The target is a DUF306 domain-containing protein from Thermodesulfobacteriota.

Target sequence: MKTLTLSALFTLILSTTSFAQRSTEPLDFRGIEWDTYYSAIPGMTKKYSKDEKIDVFKKDGDEMTIGNCKLDTLTYEGFNGRIYKANMTFSTCNASSVFNSFKQKYGECTDIEDSLDHYICTWEWKRIKLVFAIDSESSATEITYTQKMVEREYQTYLKEKRGAKKDQF

Starting nanobody, numbered sequentially along the chain: DVQLVESGGGLVQPGGSLRLSCAASESILRTSNLAWYRQGPGEQRELVAVIWTVGATRYADSVKGRFTISRDNAKNMVYLLMSNLRPEDTAVYYCNRSRTAPWGQGTQVTVSS

Co-folded model of the target and the binder:
């Protein structure tokens, strides 16, 4: 019997009290609760800013795998330093295996967008959106967790910033 | 670099069928999306079918219902089954992982009476 398989099975069983049918929502990522300030997370290091509200982070010593796949990148975004997004890419592993593991954990996609150019599966909960995406121009698979409330705060800020600029004319 | 080799082309009458094959030297097919493209005389290369690593398939409108893409990972093969062929399907057919990956020689399909 393989230790990894038994650990995964026992972990699922041991979470029964907090595991209601609706509680499969990924309210944290690797023990990081969404909306946590980056300064409270050991090893969370700012790498650059996208704009005055959004910074991009990497976590020192982060586990660079998902399932049996080695990640090329794993980054986090913070709105005013509050972590609300995690993004992963990989290109050297069978995306089908990872995708099937997500489907086992979260069920069928809430939405599928596919075409000649893209295959995009979305799981959507009350607070979190998970996107699994592949495209024909890249050998990379991209996986993104987004906390929707903080993202809406950012979108509201952007709308207000555009309104303020209009008032200058 | 892994080479993809196309085969199975030929001359066929309208309404006929052909099965194209795309072979890989390694297990690259398990980790890559695979697509069939075609290029007619004096035309741009166009994407006609894709099989995603997750198993989903998609087709250009011009071939939908007539062409079927499939994958056999055990044999490292991707196929394009072409049915009810028309003169406008005449082209060199290529399989590739993306538009920017190295192209093979392709396989000629000619639909003519």
């Amino acid at each position: 019997m393989k230790t990894l398989t038994l650990s995964a099975l026992f972990t699922l069983i041991l979470s029964t009290t907090s595991f209601a049918q609706r509680s499969t929502e990924p309210l944290d990522f690797r023990g990081i609760e969404w909306d946590t300030y980056y300064s409270a997370i050991p090893g969370m290091t700012k790498k650059y800013s996208k704009d005055e509200k959004i910074d991009v982070f990497k976590k020192d010593g982060d586990e660079m795998t998902i399932g049996n796949c080695k990640l090329d990148t794993l980054t986090y975004e913070g709105f005013n330093g509050r972590i609300y997004k995690a993004n992963m890419t990989f290109s050297t592993c069978n995306a089908s295996s990872v995708f099937n593991s997500f489907k086992q954990k979260y069920g069928e996609c809430t939405d599928i967008e596919d075409s000649l150019d893209h295959y995009i599966c979305t799981w959507e909960w009350k607070r979190i959106k998970l996107v699994f995406a592949i495209d024909s121009e890249s050998s990379a698979t991209e996986i993104t967790y987004t906390q929707k409330m903080v993202e809406r705060e950012y979108q509201t800020y952007l709308k207000e910033k555009r309104g303020a600029k209009k008032d200058q004319f | 670099d892994v080479q993809l080799v196309e085969s199975g082309g030929g001359l066929v009458q309208p309404g006929g069928s052909l099965r194209l094959s795309c072979a890989a030297s390694e297990s690259i097919l398990r980790t890559s999306n695979l697509a069939w493209y075609r290029q007619g005389p004096g035309e741009q290369r166009e994407l006609v079918a894709v099989i995603w690593t997750v198993g989903a398939t998609r087709y250009a409108d011009s071939v939908k219902g007539r062409f079927t893409i499939s994958r056999d990972n055990a044999k490292n093969m991707v196929y394009l089954l072409m049915s009810n062929l028309r003169p406008e399907d005449t082209a060199v057919y290529y399989c590739n992982r993306s538009r920017t990956a190295p192209w093979g020689q392709g396989t000629q399909v000619t639909v003519s009476s």

All structures and effects on binding described here are computed estimates, and none has been checked by experiment.

The first mutant changes the nanobody's asparagine 33 to tryptophan and tyrosine 59 to histidine, and it is predicted to bind worse than the starting design. Asn33, in CDR1, originally brushes the target's Ile134 and Asp135, while Tyr59, in CDR2, just reaches the target's Leu116. The mutant cannot be placed reliably on the target, so there are no new contacts to compare. A large indole ring may be hard to fit where a small amide sat, but either mutation could be responsible. The starting design remains the template, the best design so far on which each mutant is built.

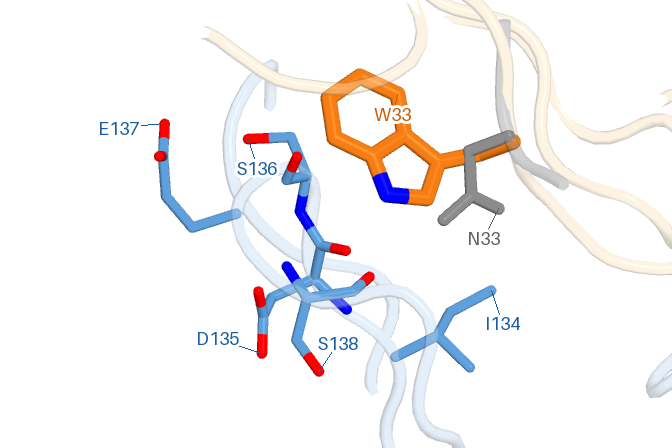
Asparagine 33 to tryptophan, overlaid on the earlier pose near target residues Ile134 to Ser138, with the old side chain gray, the new one orange and the target's residues blue. Each close-up shows one of several predicted models, with close polar atoms joined by dashes; a bond that most other predictions lack is treated as absent in the text.

Changing valine 54 to phenylalanine in CDR2 reduces predicted binding. Val54 rests against the target's Phe99, on a helix, and Tyr119, on a strand. Adding an aromatic ring to that pair looks reasonable on chemistry alone, yet the model finds no convincing binding mode. The likely problem is shape, since a rigid ring needs more room than valine's short branches. Val54 stays.

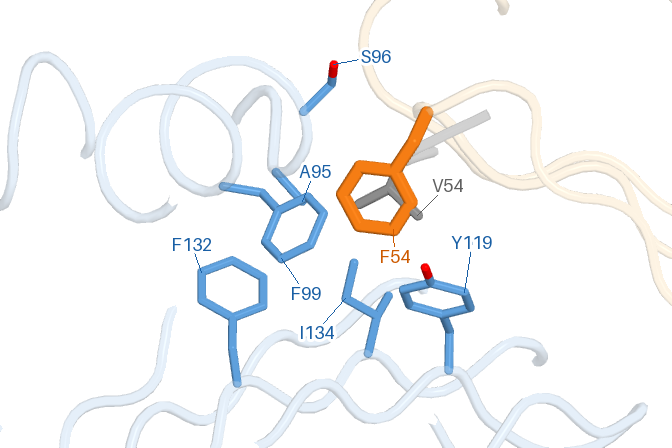
Valine 54 to phenylalanine, with target residues including Phe99, Tyr119, Phe132 and Ile134.

With valine 54 to tyrosine, the nanobody is again a poorer predicted binder. Valine's contacts with the target's Phe99 and Tyr119 give way to an uncertain pose. Tyrosine has the same ring as phenylalanine plus a hydroxyl, so the shared result points to ring bulk more than polarity. The template is unchanged.

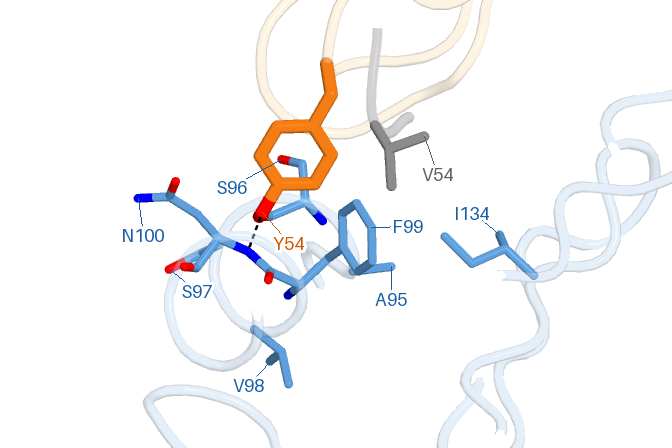
Valine 54 to tyrosine, with target residues Ala95 to Asn100 and Ile134.

The next mutant combines valine 54 to isoleucine with arginine 58 to lysine, both in CDR2, and comes out ahead in the prediction. Ile54 keeps valine's contacts with the target's Phe99 and Tyr119 and also reaches Ser96 and Phe132. It has the same branching as valine and one more carbon, which may let it fill the hydrophobic patch without crowding it.

Lys58 preserves the salt bridge that arginine made to the target's Asp114, still lies along Ser115 and Leu116, and now packs against Asp114 too. Over in CDR3, the nanobody's Arg99 gains a salt bridge to the target's Glu137. This mutant alone cannot divide the credit between its mutations, and both go into the template.

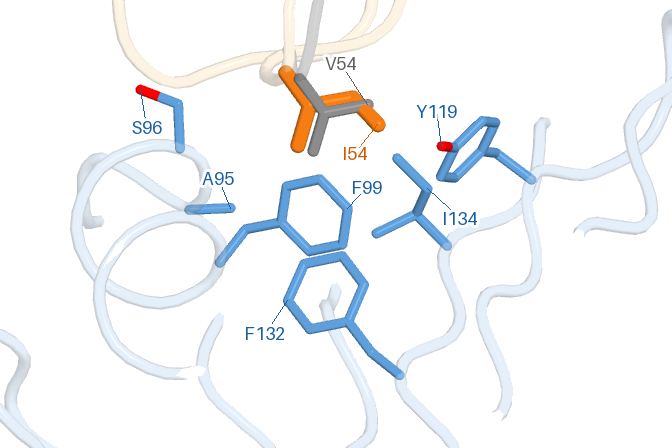
Valine 54 to isoleucine, with target residues including Ser96, Phe99, Tyr119 and Phe132.

Pairing asparagine 33 to isoleucine with tryptophan 52 to phenylalanine is expected to hurt a great deal. In the template, Trp52 of CDR2 spreads across the target's Leu116 to Tyr119 and Ile134 to Ser136, and Asn33 lightly contacts Ile134, Asp135 and Ser138. The mutant has no dependable pose. Phenylalanine covers less surface than tryptophan, and isoleucine has no side-chain group for hydrogen bonding, so either could matter. Neither is kept.

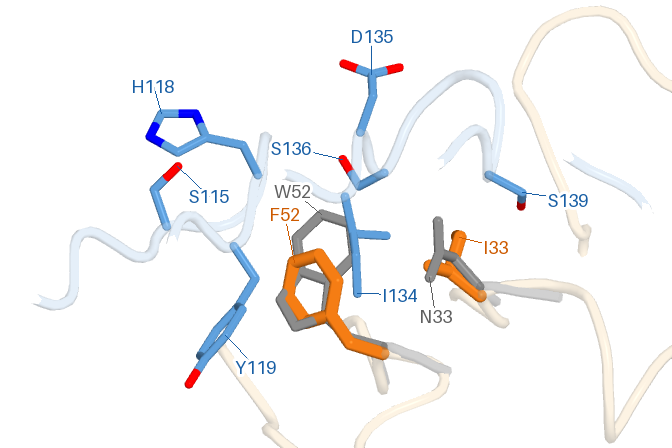
Tryptophan 52 to phenylalanine and asparagine 33 to isoleucine, with target residues including His118, Tyr119, Ile134, Asp135 and Ser136.

Next comes tyrosine 59 to alanine, and predicted binding is improved. The nanobody's residue 59 only grazes the target's Leu116 both before and after, so the contacts do not explain the gain. The ring is evidently dispensable in the model, and Ala59 joins the template.

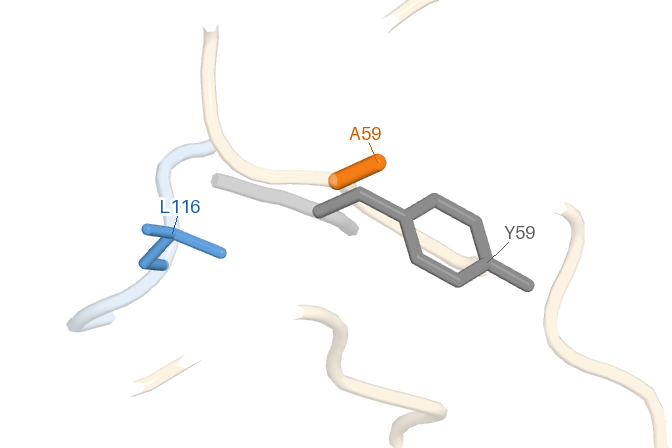
Tyrosine 59 to alanine, beside the target's Leu116.

A mutant carrying asparagine 33 to serine and tryptophan 52 to tyrosine is predicted to bind much worse. In the current template, Asn33 hydrogen bonds to the backbone of the target's Asp135, and Trp52 still covers the stretches from Leu116 to Tyr119 and Ile134 to Ser136. With both replaced, the model no longer settles on a trustworthy complex. Serine may be too short to stand in for asparagine, though this pair alone cannot tell us which mutation does the damage. Both are dropped.

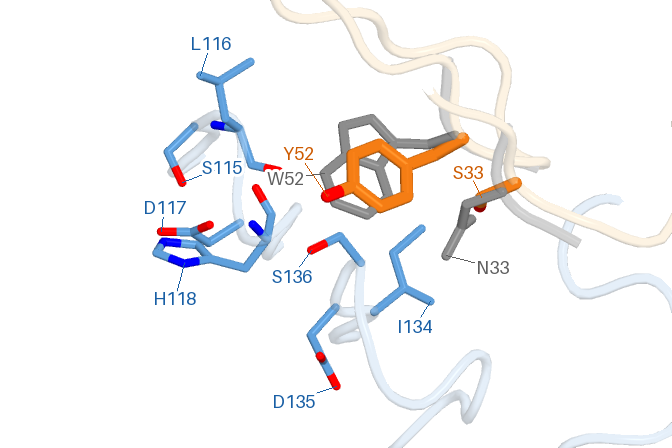
Tryptophan 52 to tyrosine and asparagine 33 to serine, overlaid on the earlier pose near target residues Ser115 to His118 and Ile134 to Ser136.

For serine 98 to asparagine in CDR3, predicted binding is essentially unchanged. Ser98 skims the target's Ser136 and Glu137, and Asn98 skims only Ser136. Swapping one small polar residue for another at such a loose contact appears to matter little, so the template keeps serine.

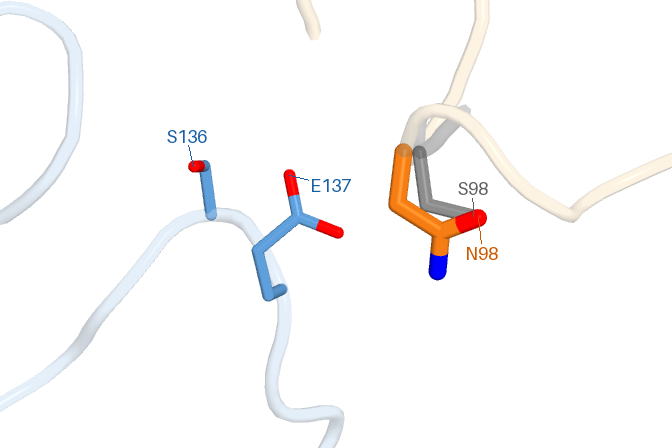
Serine 98 to asparagine, near the target's Ser136 and Glu137.

Made on its own, tryptophan 52 to tyrosine gives a better predicted binder. Tyr52 gives up tryptophan's packing against the target's Leu116, Asp117 and Asp135, but retains His118, Tyr119, Ile134 and Ser136. It also forms hydrogen bonds to the backbone of Ser115 and His118. Nearby, the nanobody's Asn33 gains a hydrogen bond to the backbone of the target's Ser136, while Ile54 loses touch with the target's Phe132.

It seems that an aromatic ring with a well-placed hydroxyl is worth more here than broader coverage. Because the same mutation on the same template fared so poorly alongside Ser33, the result also implicates the loss of Asn33 in that earlier pair. Tyr52 is carried forward.

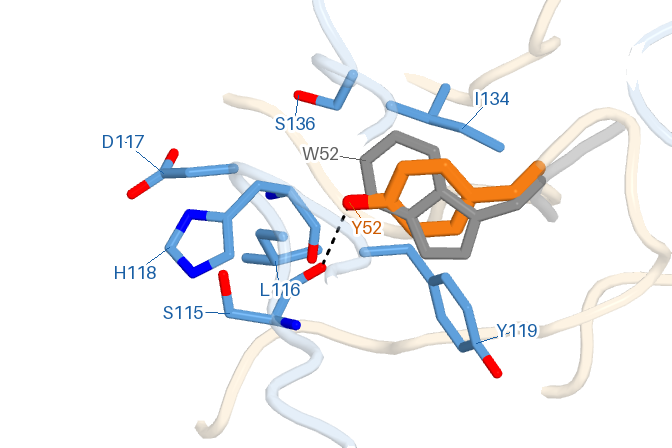
Tryptophan 52 to tyrosine, with target residues Ser115 to Tyr119, Ile134 and Ser136.

Trimming valine 50 to alanine in CDR2 sharply reduces predicted binding. Val50 packs against Leu116, which sits on a target loop, and the alanine mutant has no well-defined pose. Its methyl group is probably too small to maintain that hydrophobic contact, and valine may also support the neighboring nanobody side chains. Val50 is retained.

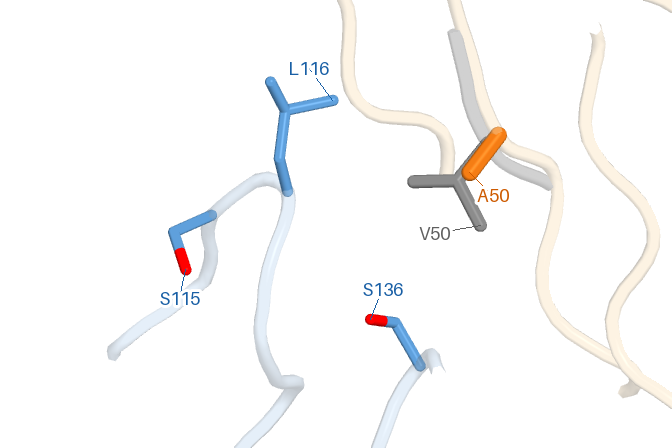
Valine 50 to alanine, overlaid on the earlier pose near the target's Ser115, Leu116 and Ser136.

Serine 98 to asparagine, now on the Tyr52 template, comes out about level in the prediction. Here the nanobody's Ser98 has only slight contact with the target's Glu137, whereas Asn98 packs against it. The closer approach brings no hydrogen bond and no clear benefit, and serine stays.

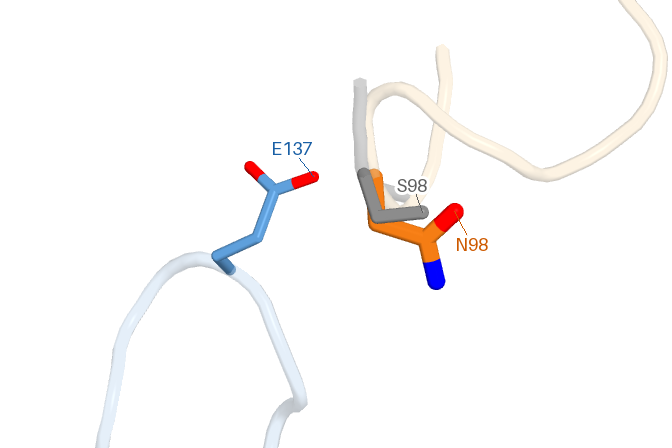
Serine 98 to asparagine, beside the target's Glu137.

The mutation threonine 53 to valine in CDR2 is expected to help. Both side chains make only glancing contact with the target's Ala95, Ser96 and Ile134, so no new interaction accounts for the difference. Valine is about the same shape as threonine, with a methyl in place of the hydroxyl. It may be more comfortable beside this largely nonpolar surface, but that is a guess. Val53 becomes part of the template.

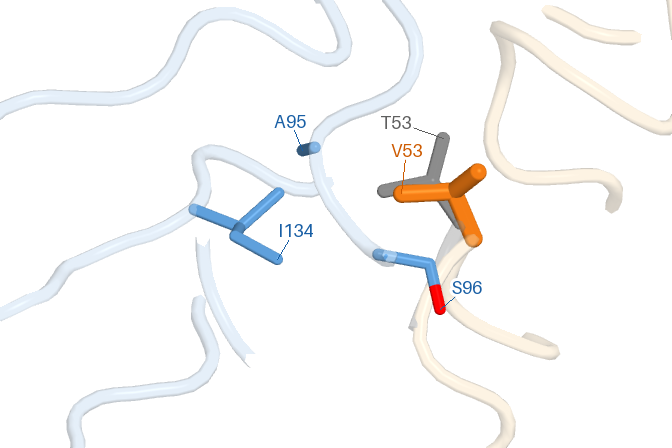
Threonine 53 to valine, with the target's Ala95, Ser96 and Ile134.

With tyrosine 52 to asparagine, the mutant falls far behind in the prediction. Tyr52 reaches the backbone of the target's Ser115 and His118 while packing against His118, Tyr119, Ile134 and Ser136. Asn52 keeps only the Ile134 contact. The nanobody's Asn33 also loses a hydrogen bond to the target's Ser139, and Lys58 exchanges its salt bridge with Asp114 for a hydrogen bond to that residue's backbone.

New contacts from the nanobody's Tyr37 to the target's Glu137, and from Val53 to the target's Ala95, do not compensate. Asparagine can hydrogen bond, but it apparently lacks the length and flat surface needed here. The template keeps Tyr52.

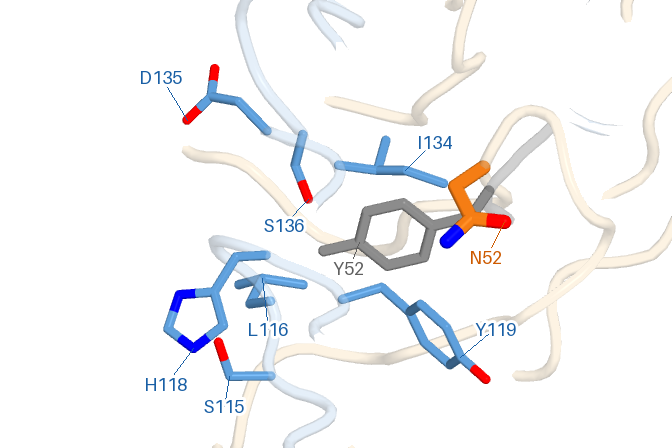
Tyrosine 52 to asparagine, with target residues including Ser115, His118, Tyr119, Ile134 and Ser136.

Tyrosine 52 to leucine is likewise predicted to bind much worse. Leu52 packs against the target's Tyr119 and Ser136, but it loses His118 and Ile134 and cannot make tyrosine's hydrogen bonds. The disruption spreads, with Val50 leaving the target's Leu116, Asn33 losing its hydrogen bond to the target's Ser139, and Arg99 losing its backbone hydrogen bond to the target's Glu137.

In return, the nanobody's Tyr37 packs and hydrogen bonds with Glu137, and Asn33 packs against Ser136. Even so, hydrophobic bulk alone seems no better a substitute for tyrosine than polarity alone, and the mutation is discarded.

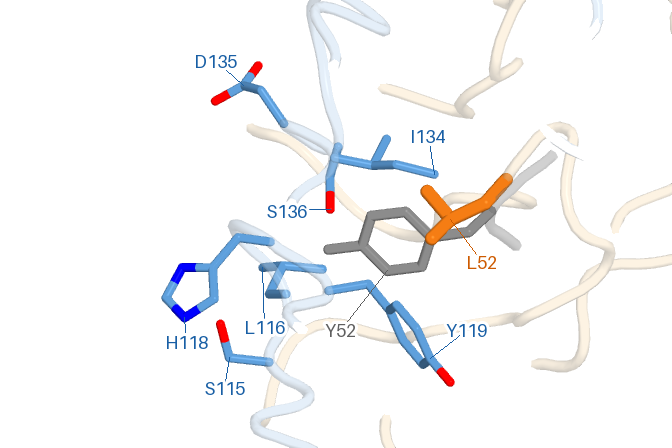
Tyrosine 52 to leucine, with target residues including Ser115, His118, Tyr119, Ile134 and Ser136.

Reverting lysine 58 to arginine yields a poorer predicted binder. Arg58 retains the salt bridge to the target's Asp114 and the packing along Asp114, Ser115 and Leu116, and even adds a hydrogen bond to the Asp114 backbone. Elsewhere, the nanobody's Tyr37 and Leu47 pick up the target's Glu137, and Val50 picks up Ser136. However, Thr31 leaves the target's Thr92, and Arg99 loses its backbone hydrogen bond to Glu137.

The local contacts do not explain the drop, although the larger guanidinium group may shift how the whole nanobody sits. Lys58 stays, and this result suggests it contributed to the earlier gain it shared with Ile54.

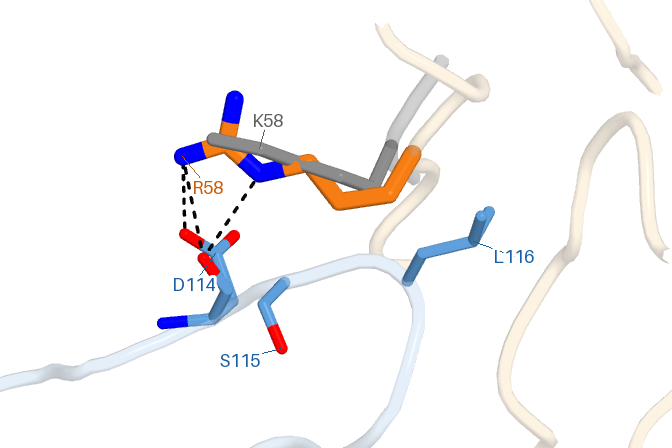
Lysine 58 to arginine, with the target's Asp114, Ser115 and Leu116.

Together, serine 32 to tyrosine and isoleucine 54 to valine leave predicted binding about the same. In CDR1, Ser32 lightly meets the target's Thr92 and Ser139, while Tyr32 packs against Ser139. Val54 keeps isoleucine's contacts with the target's Phe99, Tyr119 and Ile134 but no longer reaches Ser96. A gain may be canceling a loss, or both mutations may be nearly neutral. Neither enters the template.

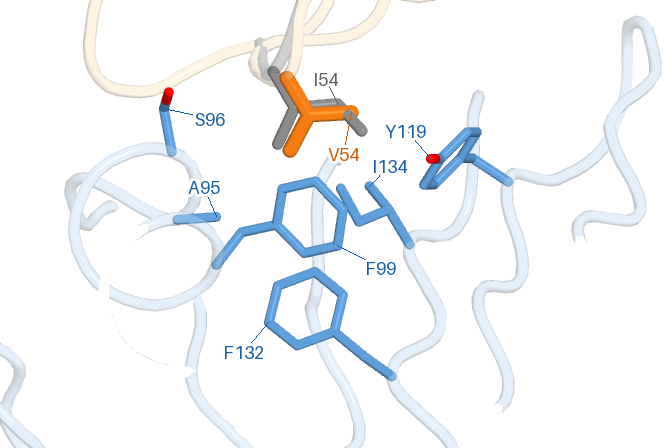
Isoleucine 54 to valine, with target residues including Ser96, Phe99, Tyr119 and Ile134.

Going back from tyrosine 52 to tryptophan is expected to hurt substantially. Trp52 recovers its broad footprint over the target's Leu116 to Tyr119 and Ile134 to Ser136, and Ile54 regains the target's Phe132. But the hydrogen bonds to the backbone of Ser115 and His118 disappear. The nanobody's Asn33 also loses its backbone-mediated hydrogen bonds with the target's Ser136 and Ser139, and Thr31 comes away from the target's Thr92. This supports the idea that tyrosine both anchors itself and lets CDR1 seat properly, so Tyr52 remains.

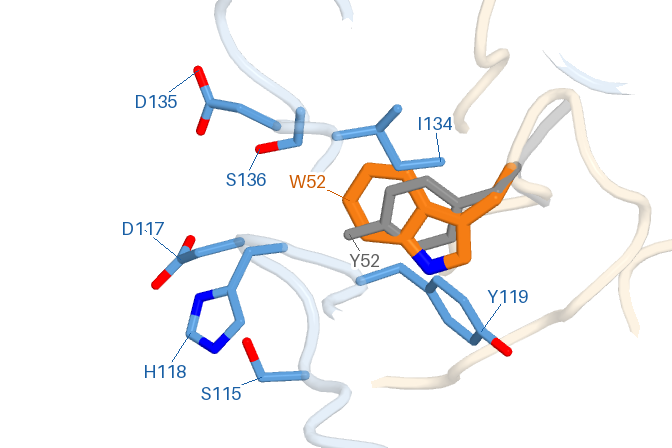
Tyrosine 52 to tryptophan, with target residues including Ser115, Asp117, His118, Tyr119 and Ile134 to Ser136.

Changing arginine 97 to histidine in CDR3 makes no appreciable difference to predicted binding. Arg97 is only marginally in contact with the target's Glu137, and His97 with Glu137 and Ser139. The nanobody's Tyr37 gains a hydrogen bond and packing with Glu137, which Leu47 now contacts as well. Meanwhile, Thr31 loses the target's Thr92, and Arg99 loses its backbone hydrogen bond to Glu137.

Arg97 makes no salt bridge despite the nearby acid, which may be why its charge is not missed. The template stands.

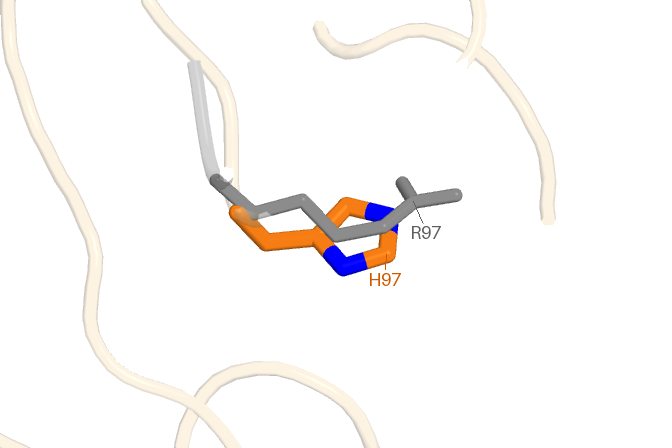
Arginine 97 to histidine, with no target residue close enough to be drawn.

The best design overall carries tryptophan 52 to tyrosine, threonine 53 to valine, valine 54 to isoleucine, arginine 58 to lysine and tyrosine 59 to alanine, all in CDR2. It is predicted to bind far better than the starting nanobody, and its interface is modeled with confidence.

Final sequence: DVQLVESGGGLVQPGGSLRLSCAASESILRTSNLAWYRQGPGEQRELVAVIYVIGATKAADSVKGRFTISRDNAKNMVYLLMSNLRPEDTAVYYCNRSRTAPWGQGTQVTVSS

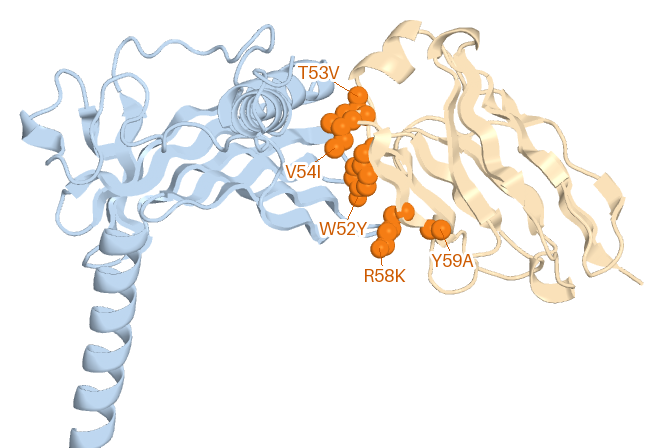
The whole final complex, with the target pale blue, the nanobody pale orange and the side chains that differ from the start shown as orange spheres.

For a binder to this target, the predictions favor an interface centered on CDR2, with tyrosine at position 52 to pack against the target's His118, Tyr119, Ile134 and Ser136 and hydrogen bond to the backbone of Ser115 and His118. Position 54 suits a branched aliphatic residue such as isoleucine against the target's Phe99 and Tyr119. The target's Leu116 calls for hydrophobic cover from Val50, alongside framework Leu47, and its Asp114 pairs best with lysine at position 58. Valine at 53 and alanine at 59 are also preferred, for reasons the contacts leave open.

Outside CDR2, the models favor keeping Asn33, which hydrogen bonds with the target's Asp135, Ser136 and Ser139, although it was only ever replaced alongside another mutation. The nanobody's Arg30 and Thr31 lie against the target's Thr92 to Asn94 loop, and Ser98 and Arg99 meet its Glu137, with positions 97 and 98 tolerating the swaps tried. The predictions argue against aromatic rings at 54, alanine at 50, arginine at 58, and asparagine, leucine or tryptophan at 52, where reaching the target's backbone appears to count for more than covering extra surface.